# Mutating a minibinder against 7,8-dihydroneopterin aldolase

The target is 7,8-dihydroneopterin aldolase from Alteromonadaceae.

Target sequence: MEQIFITGLKIDTLIGVYDWERTRRTELEVDLTLEADLSKAMTSDDVADTIDYAAVAGHVQAIAAQSSFELLEALGKAILDAVLTAFPVKGATLRIIKPGILPDAKQVGIQMSRARY

Starting binder sequence: DEDENLSPEEERELLRRTYVRLVLIALAVDQGVDPDDPEGTAGILANPKNRRNIALIAGAAVELEVERRRARRAARAAAQ

Predicted structure:
């Protein structure tokens, strides 16, 4: 089982519970790791046999741009559900990162995983 | 793609119905509901947060599949 990873992907979304959060978009960073069987692509050297990671990145950004969740956990579940719905992956791990939210911390975020049923 | 007589709007609606059903099945499994039980799935759909999530995920999947189909049609046309 192989992994494809996308790190530092910028998303723009409405997120949070406070009134000032409901009226402006927030830029977040996403790290995504996809579990996939790439054995055929490794032999064929054919792009049709691999996961289109550019399409995955665009799909994640589209979901986030259309989202207005209050909780990062809900946003993360929606992103994972969307990836598992649209792409033939066995599972995915998502990290959502809020840059610069704590002055003495490099980053703060959540990490979530889903496997295909 | 399989039915070239469909308008773009008709194609999107058929795809939407398909993806709504797929996302509903996934939510049912998540919540321990039998996806073949009409009462259980009606309960899922009664919750507006579930309807919002279904619409969001299915809508994005439809747009992705429409673009995939458009690309495949263009490739076949170029090969002829």

All structures and outcomes here come from a structure prediction model, and none has been tested experimentally.

## Leu56Thr

Leu56, on binder helix 3, rests against the target's Ile63, Gln66 and Phe69. With threonine in its place, predicted affinity decreases sharply, and the parent sequence is kept. The model can no longer place the binder reliably. Threonine is shorter, more polar and branched next to the backbone, so it probably cannot cover this largely hydrophobic patch.

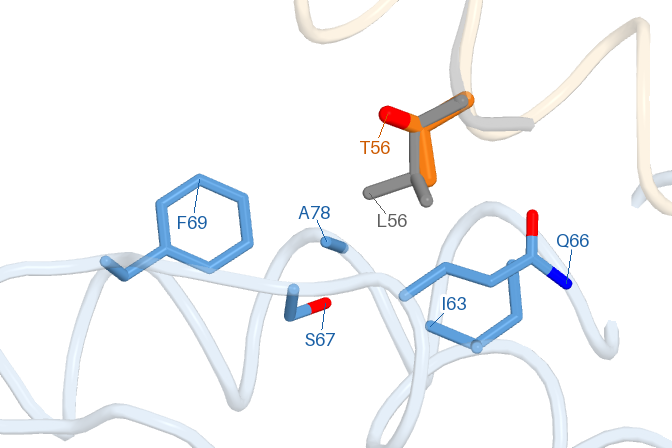
Leu56Thr laid onto the parent's pose, with the old side chain in gray, the new one in orange, and target residues including Ile63, Gln66 and Phe69 in blue. These views use one predicted model apiece and draw its polar contacts as dashes; the text follows the consensus of the predictions, so the two can differ.

## Ala60Phe

One turn along helix 3, Ala60 touches the target's Ile63. The phenylalanine variant comes out far behind in the prediction. No dependable binding mode emerges, which suggests that a large, rigid ring is hard to fit where a methyl group already reaches the target.

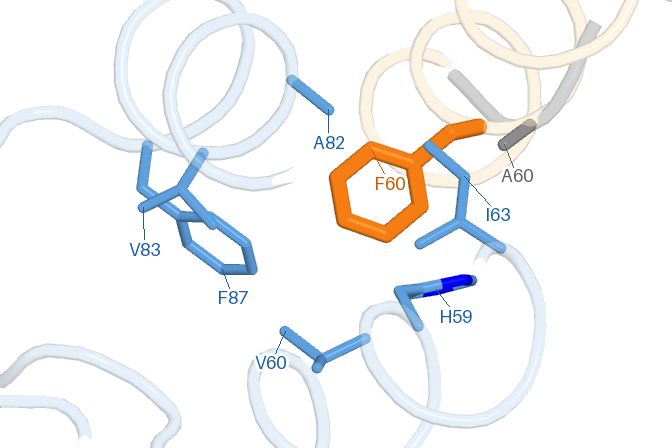
Ala60Phe, with target residues including His59, Ile63, Ala82 and Phe87.

## Leu64Arg

This mutation replaces Leu64, which lies on helix 3 against the target's His59 and Phe87. It is predicted to destabilize the complex severely, and the binder's position becomes uncertain. Leucine offers these rings a compact nonpolar surface, and burying a charged group there is likely to be costly.

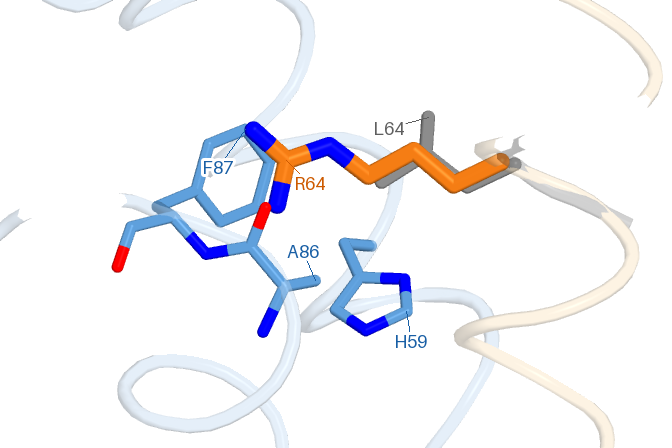
Leu64Arg overlaid on the parent's pose, beside target His59, Ala86 and Phe87.

## Ile57Ala

Ile57 reaches from binder helix 3 to Asp81, Ala82 and Thr85 on a target helix. When it is cut back to alanine, predicted affinity is much lower. The model finds no convincing arrangement for the two chains, presumably because a methyl group leaves a gap where isoleucine joins the helices.

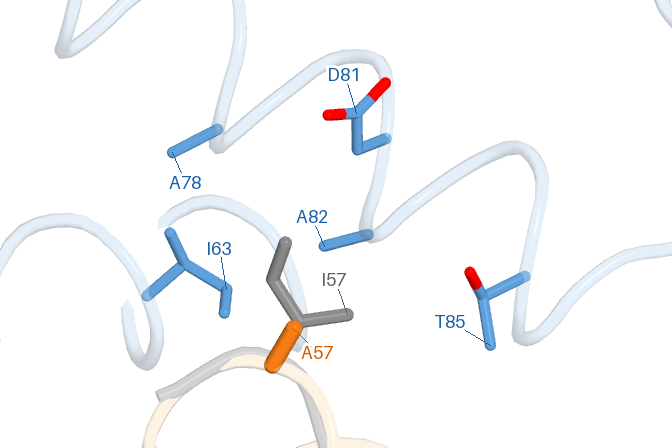
Ile57Ala overlaid on the parent's pose, near target residues including Asp81, Ala82 and Thr85.

## Leu14Arg/Glu63Val

Neither Leu14 on binder helix 1 nor Glu63 on helix 3 keeps up a contact with the target. Mutating them together leaves the variant far behind in the prediction, without a reliable docking position. Direct contacts do not explain this. The pair may disturb the binder's own fold or charge balance, and their effects cannot be separated.

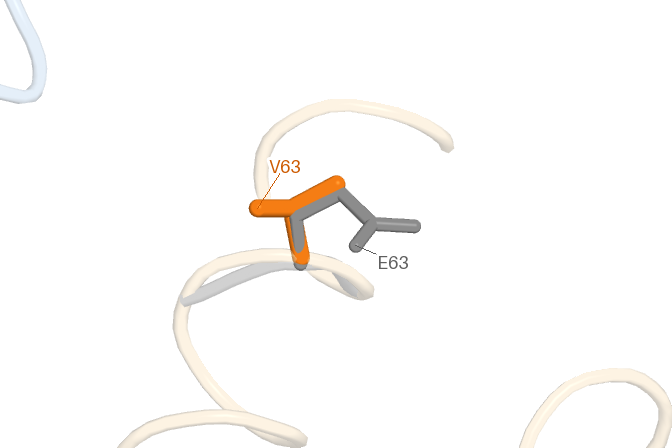
Glu63Val overlaid on the parent's pose, with no target residue near enough to draw.

## Asn53Trp

Asn53, on helix 3, sits against Phe69 in a target loop. Tryptophan here causes a large decrease in predicted affinity. The modelled complex is too uncertain to show new contacts, but the fused rings may be too broad for the available space.

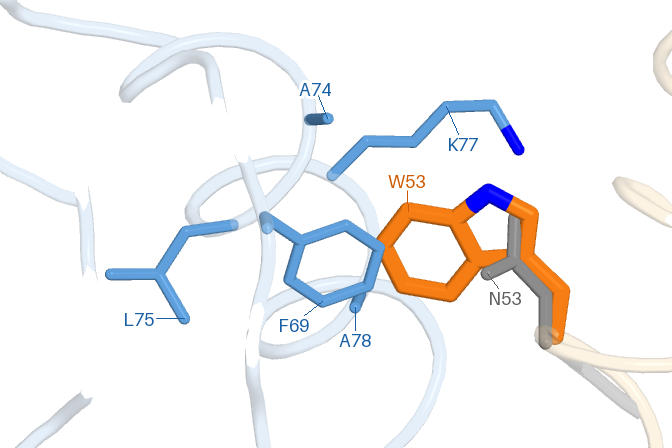
Asn53Trp overlaid on the parent's pose, with target residues including Phe69, Lys77 and Ala78.

## Ala26Asp

On binder helix 1, Ala26 has no lasting contact with the target. With aspartate in this position, predicted affinity increases greatly, and the variant becomes the parent sequence. Asp26 forms a salt bridge with the target's Arg116. A longer, acidic side chain probably helps helix 1 engage the target's basic C-terminal end, although this particular bridge may not account for the whole gain.

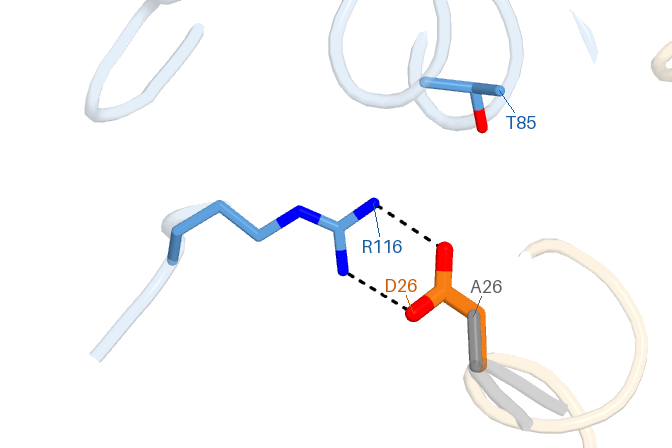
Ala26Asp, with target Thr85 and Arg116.

## Asp30Trp

Asp30, one turn further along helix 1, forms salt bridges with the target's Lys77 and Arg114, while lying near the like charge of its Asp81. Exchanging it for tryptophan is predicted to destabilize the complex strongly. Trp30 still leans on both basic residues but cannot pair with their charges. The salt bridges appear to be worth much more than any relief from repulsion.

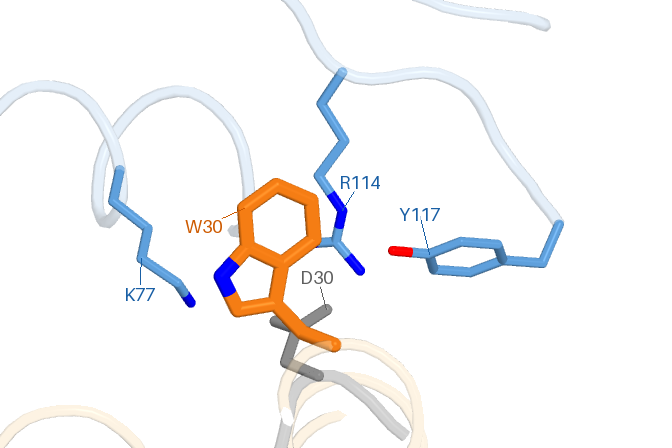
Asp30Trp, with target Lys77, Arg114 and Tyr117.

## Asn53Tyr

Asn53, the helix 3 neighbor of the target's Phe69, now changes to tyrosine. The variant comes out ahead in the prediction, so Tyr53 joins Asp26 in the parent sequence.

The ring lies against the target's Phe69 and Ala78, and the residue hydrogen bonds to the backbone of Lys77 and Ala78 and the side chains of Lys77 and Asp81. Binder Ile57 shifts from target Asp81 toward Ala78, while binder Asp26 comes near Asp81's negative charge. Tyrosine probably suits this partly polar site because its ring is narrower than tryptophan's and ends in a hydroxyl.

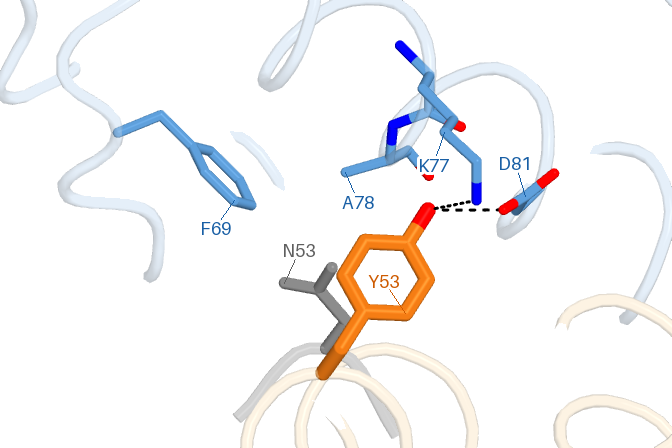
Asn53Tyr, with target Phe69, Lys77, Ala78 and Asp81.

## Ala60Leu/Arg68Tyr

Both mutations fall on helix 3, where Ala60 meets the target's Ile63 and Arg68 has no regular target partner. Predicted affinity is far lower than the parent's. Leu60 reaches the target's Ala62 and Gln66 as well as Ile63, while Tyr68 stays off the interface. Touching more residues need not mean fitting better. Crowding at position 60 would agree with Ala60Phe, though the loss of Arg68 may also contribute.

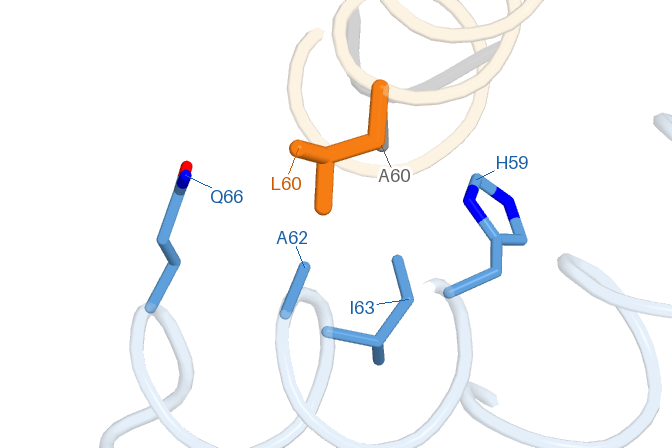
Ala60Leu, with target His59, Ala62, Ile63 and Gln66.

## Val29Arg

Val29, on helix 1, touches the target's Tyr117 in the starting design but has no persistent contact in the current parent. Arginine leaves predicted affinity essentially unchanged, and the parent sequence stands. Arg29 finds no steady partner either, which may be why such a different side chain is tolerated.

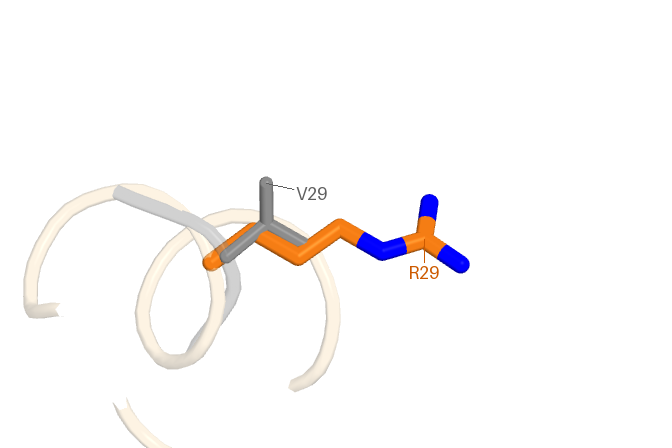
Val29Arg, with no target residue close enough to show.

## Leu22Arg

Leu22 is another helix 1 residue without a consistent target contact. Its arginine variant comes out about level in the prediction and is not adopted. Arg22 hydrogen bonds to the backbone of target Thr85, and binder Asp30 settles against target Lys77. Meanwhile, binder Asp26 loses its bridge to target Arg116 and moves clear of Asp81. These gains and losses may roughly cancel.

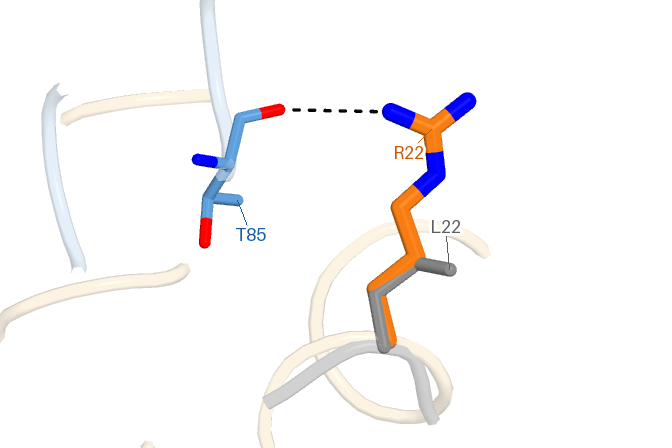
Leu22Arg, with target Thr85.

## Tyr53Phe/Leu56Val

On helix 3, Tyr53 hydrogen bonds to the target's Lys77, Ala78 and Asp81, and Leu56 covers its Ile63, Gln66 and Phe69. Changing both makes predicted affinity decrease steeply. Phe53 occupies the same site without the hydrogen bonds, and Val56 reaches only Ile63. Binder Ile57 also loses target Thr85, although binder Arg52 gains a hydrogen bond to target Ser68. The missing hydroxyl and the shorter side chain are both plausible causes.

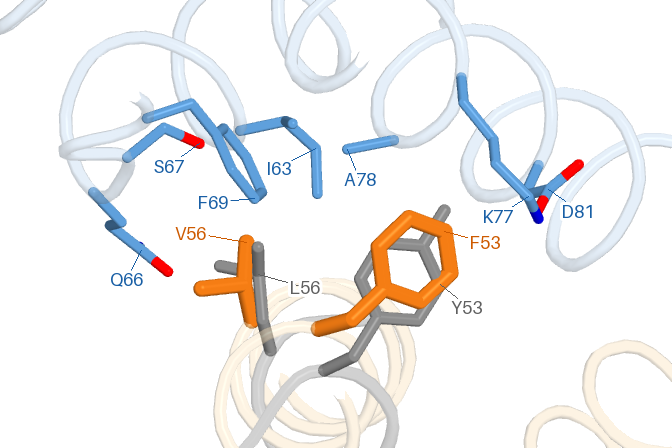
Tyr53Phe/Leu56Val, with target residues including Ile63, Phe69, Lys77 and Asp81.

## Asp30Leu/Tyr53Trp

This variant alters binder Asp30, which pairs with the target's Lys77 and Arg114, and binder Tyr53, which makes hydrogen bonds beside the target's Phe69. It falls far behind in the prediction, and the model cannot settle on a complex. Earlier variants make both mutations suspect, since one removes the charge at position 30 and the other repeats tryptophan at position 53.

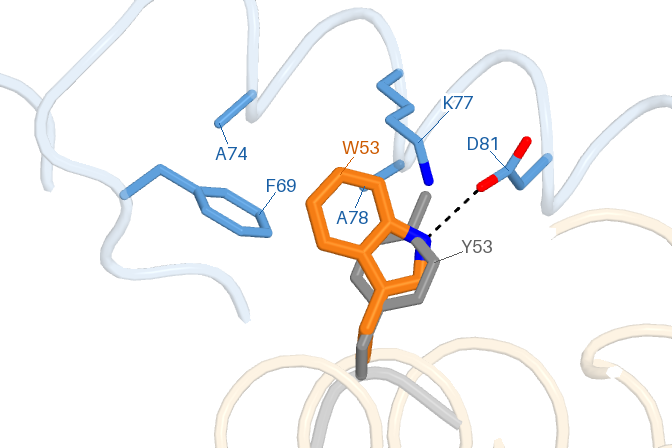
Tyr53Trp, with target residues including Phe69, Lys77, Ala78 and Asp81.

## Leu56Phe/Val62Phe

Phenylalanines replace two helix 3 residues: Leu56, which contacts the target's Ile63, Gln66 and Phe69, and Val62, which has no stable target contact. Predicted affinity is lower. Phe56 keeps Ile63 and Gln66 but loses Phe69, and Phe62 adds no contact.

Binder Tyr53 also loses Phe69 and its hydrogen bond to the target's Ala78 backbone. Binder Ile57 trades target Thr85 for Asp81, and binder Ala61 meets target Ala86. A ring at position 56 may nudge the helix out of place, but a role for Phe62 cannot be excluded.

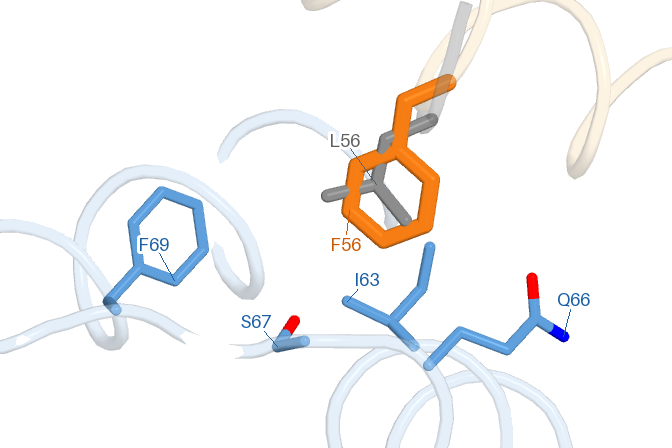
Leu56Phe, with target Ile63, Gln66, Ser67 and Phe69.

## Ile57Leu/Ala60Tyr

In the parent's helix 3, Ile57 lies against the target's Ala78, Ala82 and Thr85, and Ala60 against its Ile63. The double mutation is predicted to destabilize the complex. Leu57 touches target Asp81 and Ala82, while Tyr60 spreads over His59, Ala62, Ile63 and Gln66. Binder Leu56 loses target Phe69, and Tyr53 loses its bond to the Ala78 backbone. Bulk at position 60 or the altered branching at 57 could be loosening the neighboring contacts.

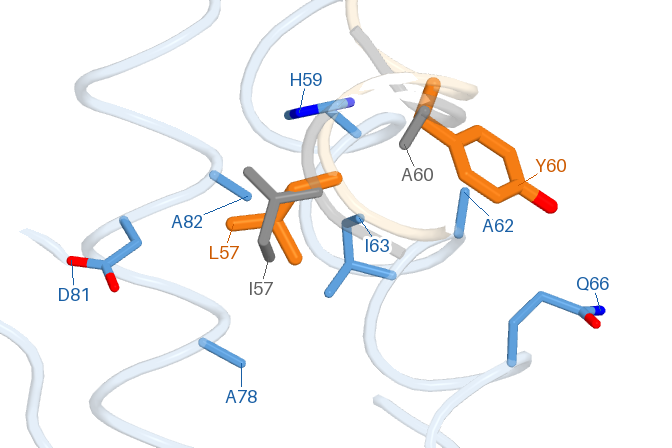
Ile57Leu/Ala60Tyr, with target residues including His59, Ile63, Asp81 and Ala82.

## Leu22Arg/Val29Arg

Two helix 1 mutations tried singly are now combined, at positions with no sustained target contact in the parent. Predicted affinity increases, and both arginines enter the parent sequence.

Arg22 only grazes the target's Thr85, while Arg29 rests on its Tyr117. Binder Asp26 also moves against Tyr117, giving up target Arg116 and leaving the vicinity of Asp81, and binder Asp30 gains a hydrogen bond to Tyr117. Neither mutation helps alone, so the benefit seems to need both, perhaps because together they seat helix 1 around the target's terminal tyrosine.

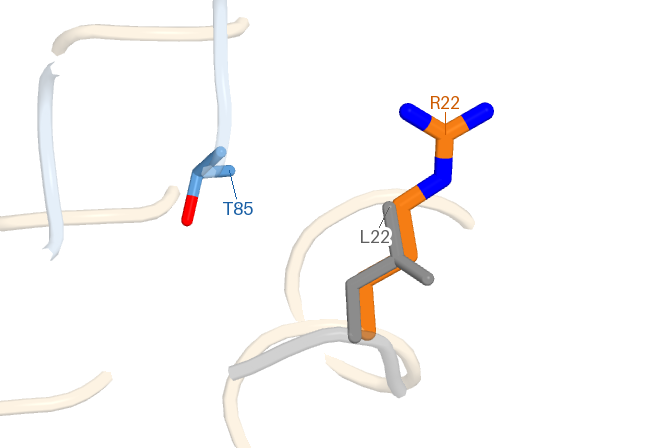
Leu22Arg in the double variant, with target Thr85.

## Leu56Met

Methionine takes the place of binder Leu56 beside the target's Ile63, Gln66 and Phe69. Predicted affinity stays about the same, and the parent sequence keeps leucine. Met56 retains Gln66 and Phe69 but not Ile63, and binder Tyr53 loses its hydrogen bond to the target's Lys77 backbone. A flexible hydrophobic chain of similar size appears to be an adequate substitute.

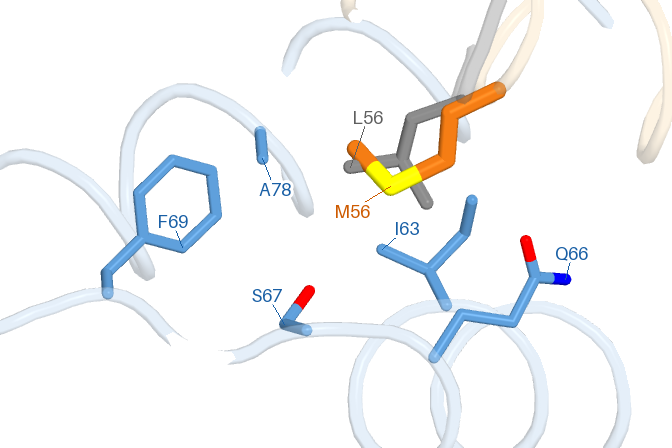
Leu56Met, with target residues including Ile63, Gln66 and Phe69.

## Asp26Ile/Asp30Phe

On helix 1, Asp26 touches the target's Tyr117, while Asp30 hydrogen bonds to that residue and forms salt bridges with Lys77 and Arg114. With both made hydrophobic, predicted affinity decreases drastically. No trustworthy binding position remains, probably because the binder loses the negative charges that complement this basic region. The share due to each mutation is unknown.

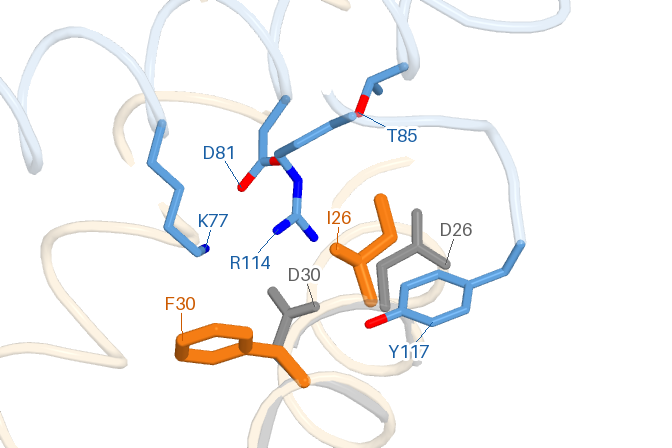
Asp26Ile/Asp30Phe overlaid on the parent's pose, with target residues including Lys77, Arg114 and Tyr117.

## Leu22Arg/Ala26Asp/Val29Arg/Asn53Tyr

The best design overall carries these four mutations. Its predicted affinity is far higher than that of the starting binder, and its interface is modelled with confidence.

Final binder sequence: DEDENLSPEEERELLRRTYVRRVLIDLARDQGVDPDDPEGTAGILANPKNRRYIALIAGAAVELEVERRRARRAARAAAQ

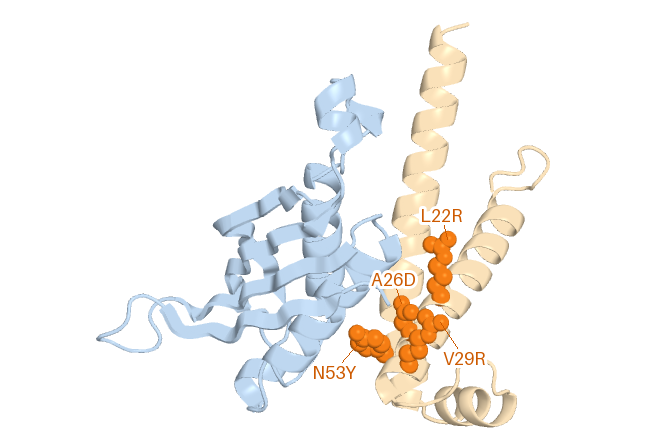
The whole final complex, with the target in pale blue, the binder in pale orange and the side chains that differ from the start as orange spheres.

## What this target wants from a binder

The predictions favor a closely fitted, mostly hydrophobic face on binder helix 3. Position 56 suits leucine or methionine against the target's Gln66 and Phe69, whereas variants with threonine, valine or phenylalanine fall behind. Ile57 supplies bulk along the target helix from Ala78 to Thr85, Ala60 stays small opposite target Ile63, and Leu64 gives target His59 and Phe87 a nonpolar partner. At position 53, tyrosine does best, combining ring contact with hydrogen bonds around the target's Lys77 and Asp81.

On helix 1, the predictions favor charged side chains. Asp30 pairs with the target's Lys77 and Arg114, and Asp26, the largest single gain, engages its Arg116 or Tyr117 depending on the surrounding sequence. Arginines at binder positions 22 and 29 help only as a pair. Binder Tyr19 also touches target Thr85, but no variant tests it.

The predictions disfavor hydrophobic replacements for Asp30, tryptophan at 53, alanine at 57, large side chains at 60 and arginine at 64. Positions away from the interface also call for care, since mutations there can sharply lower predicted affinity without replacing any residue that touches the target.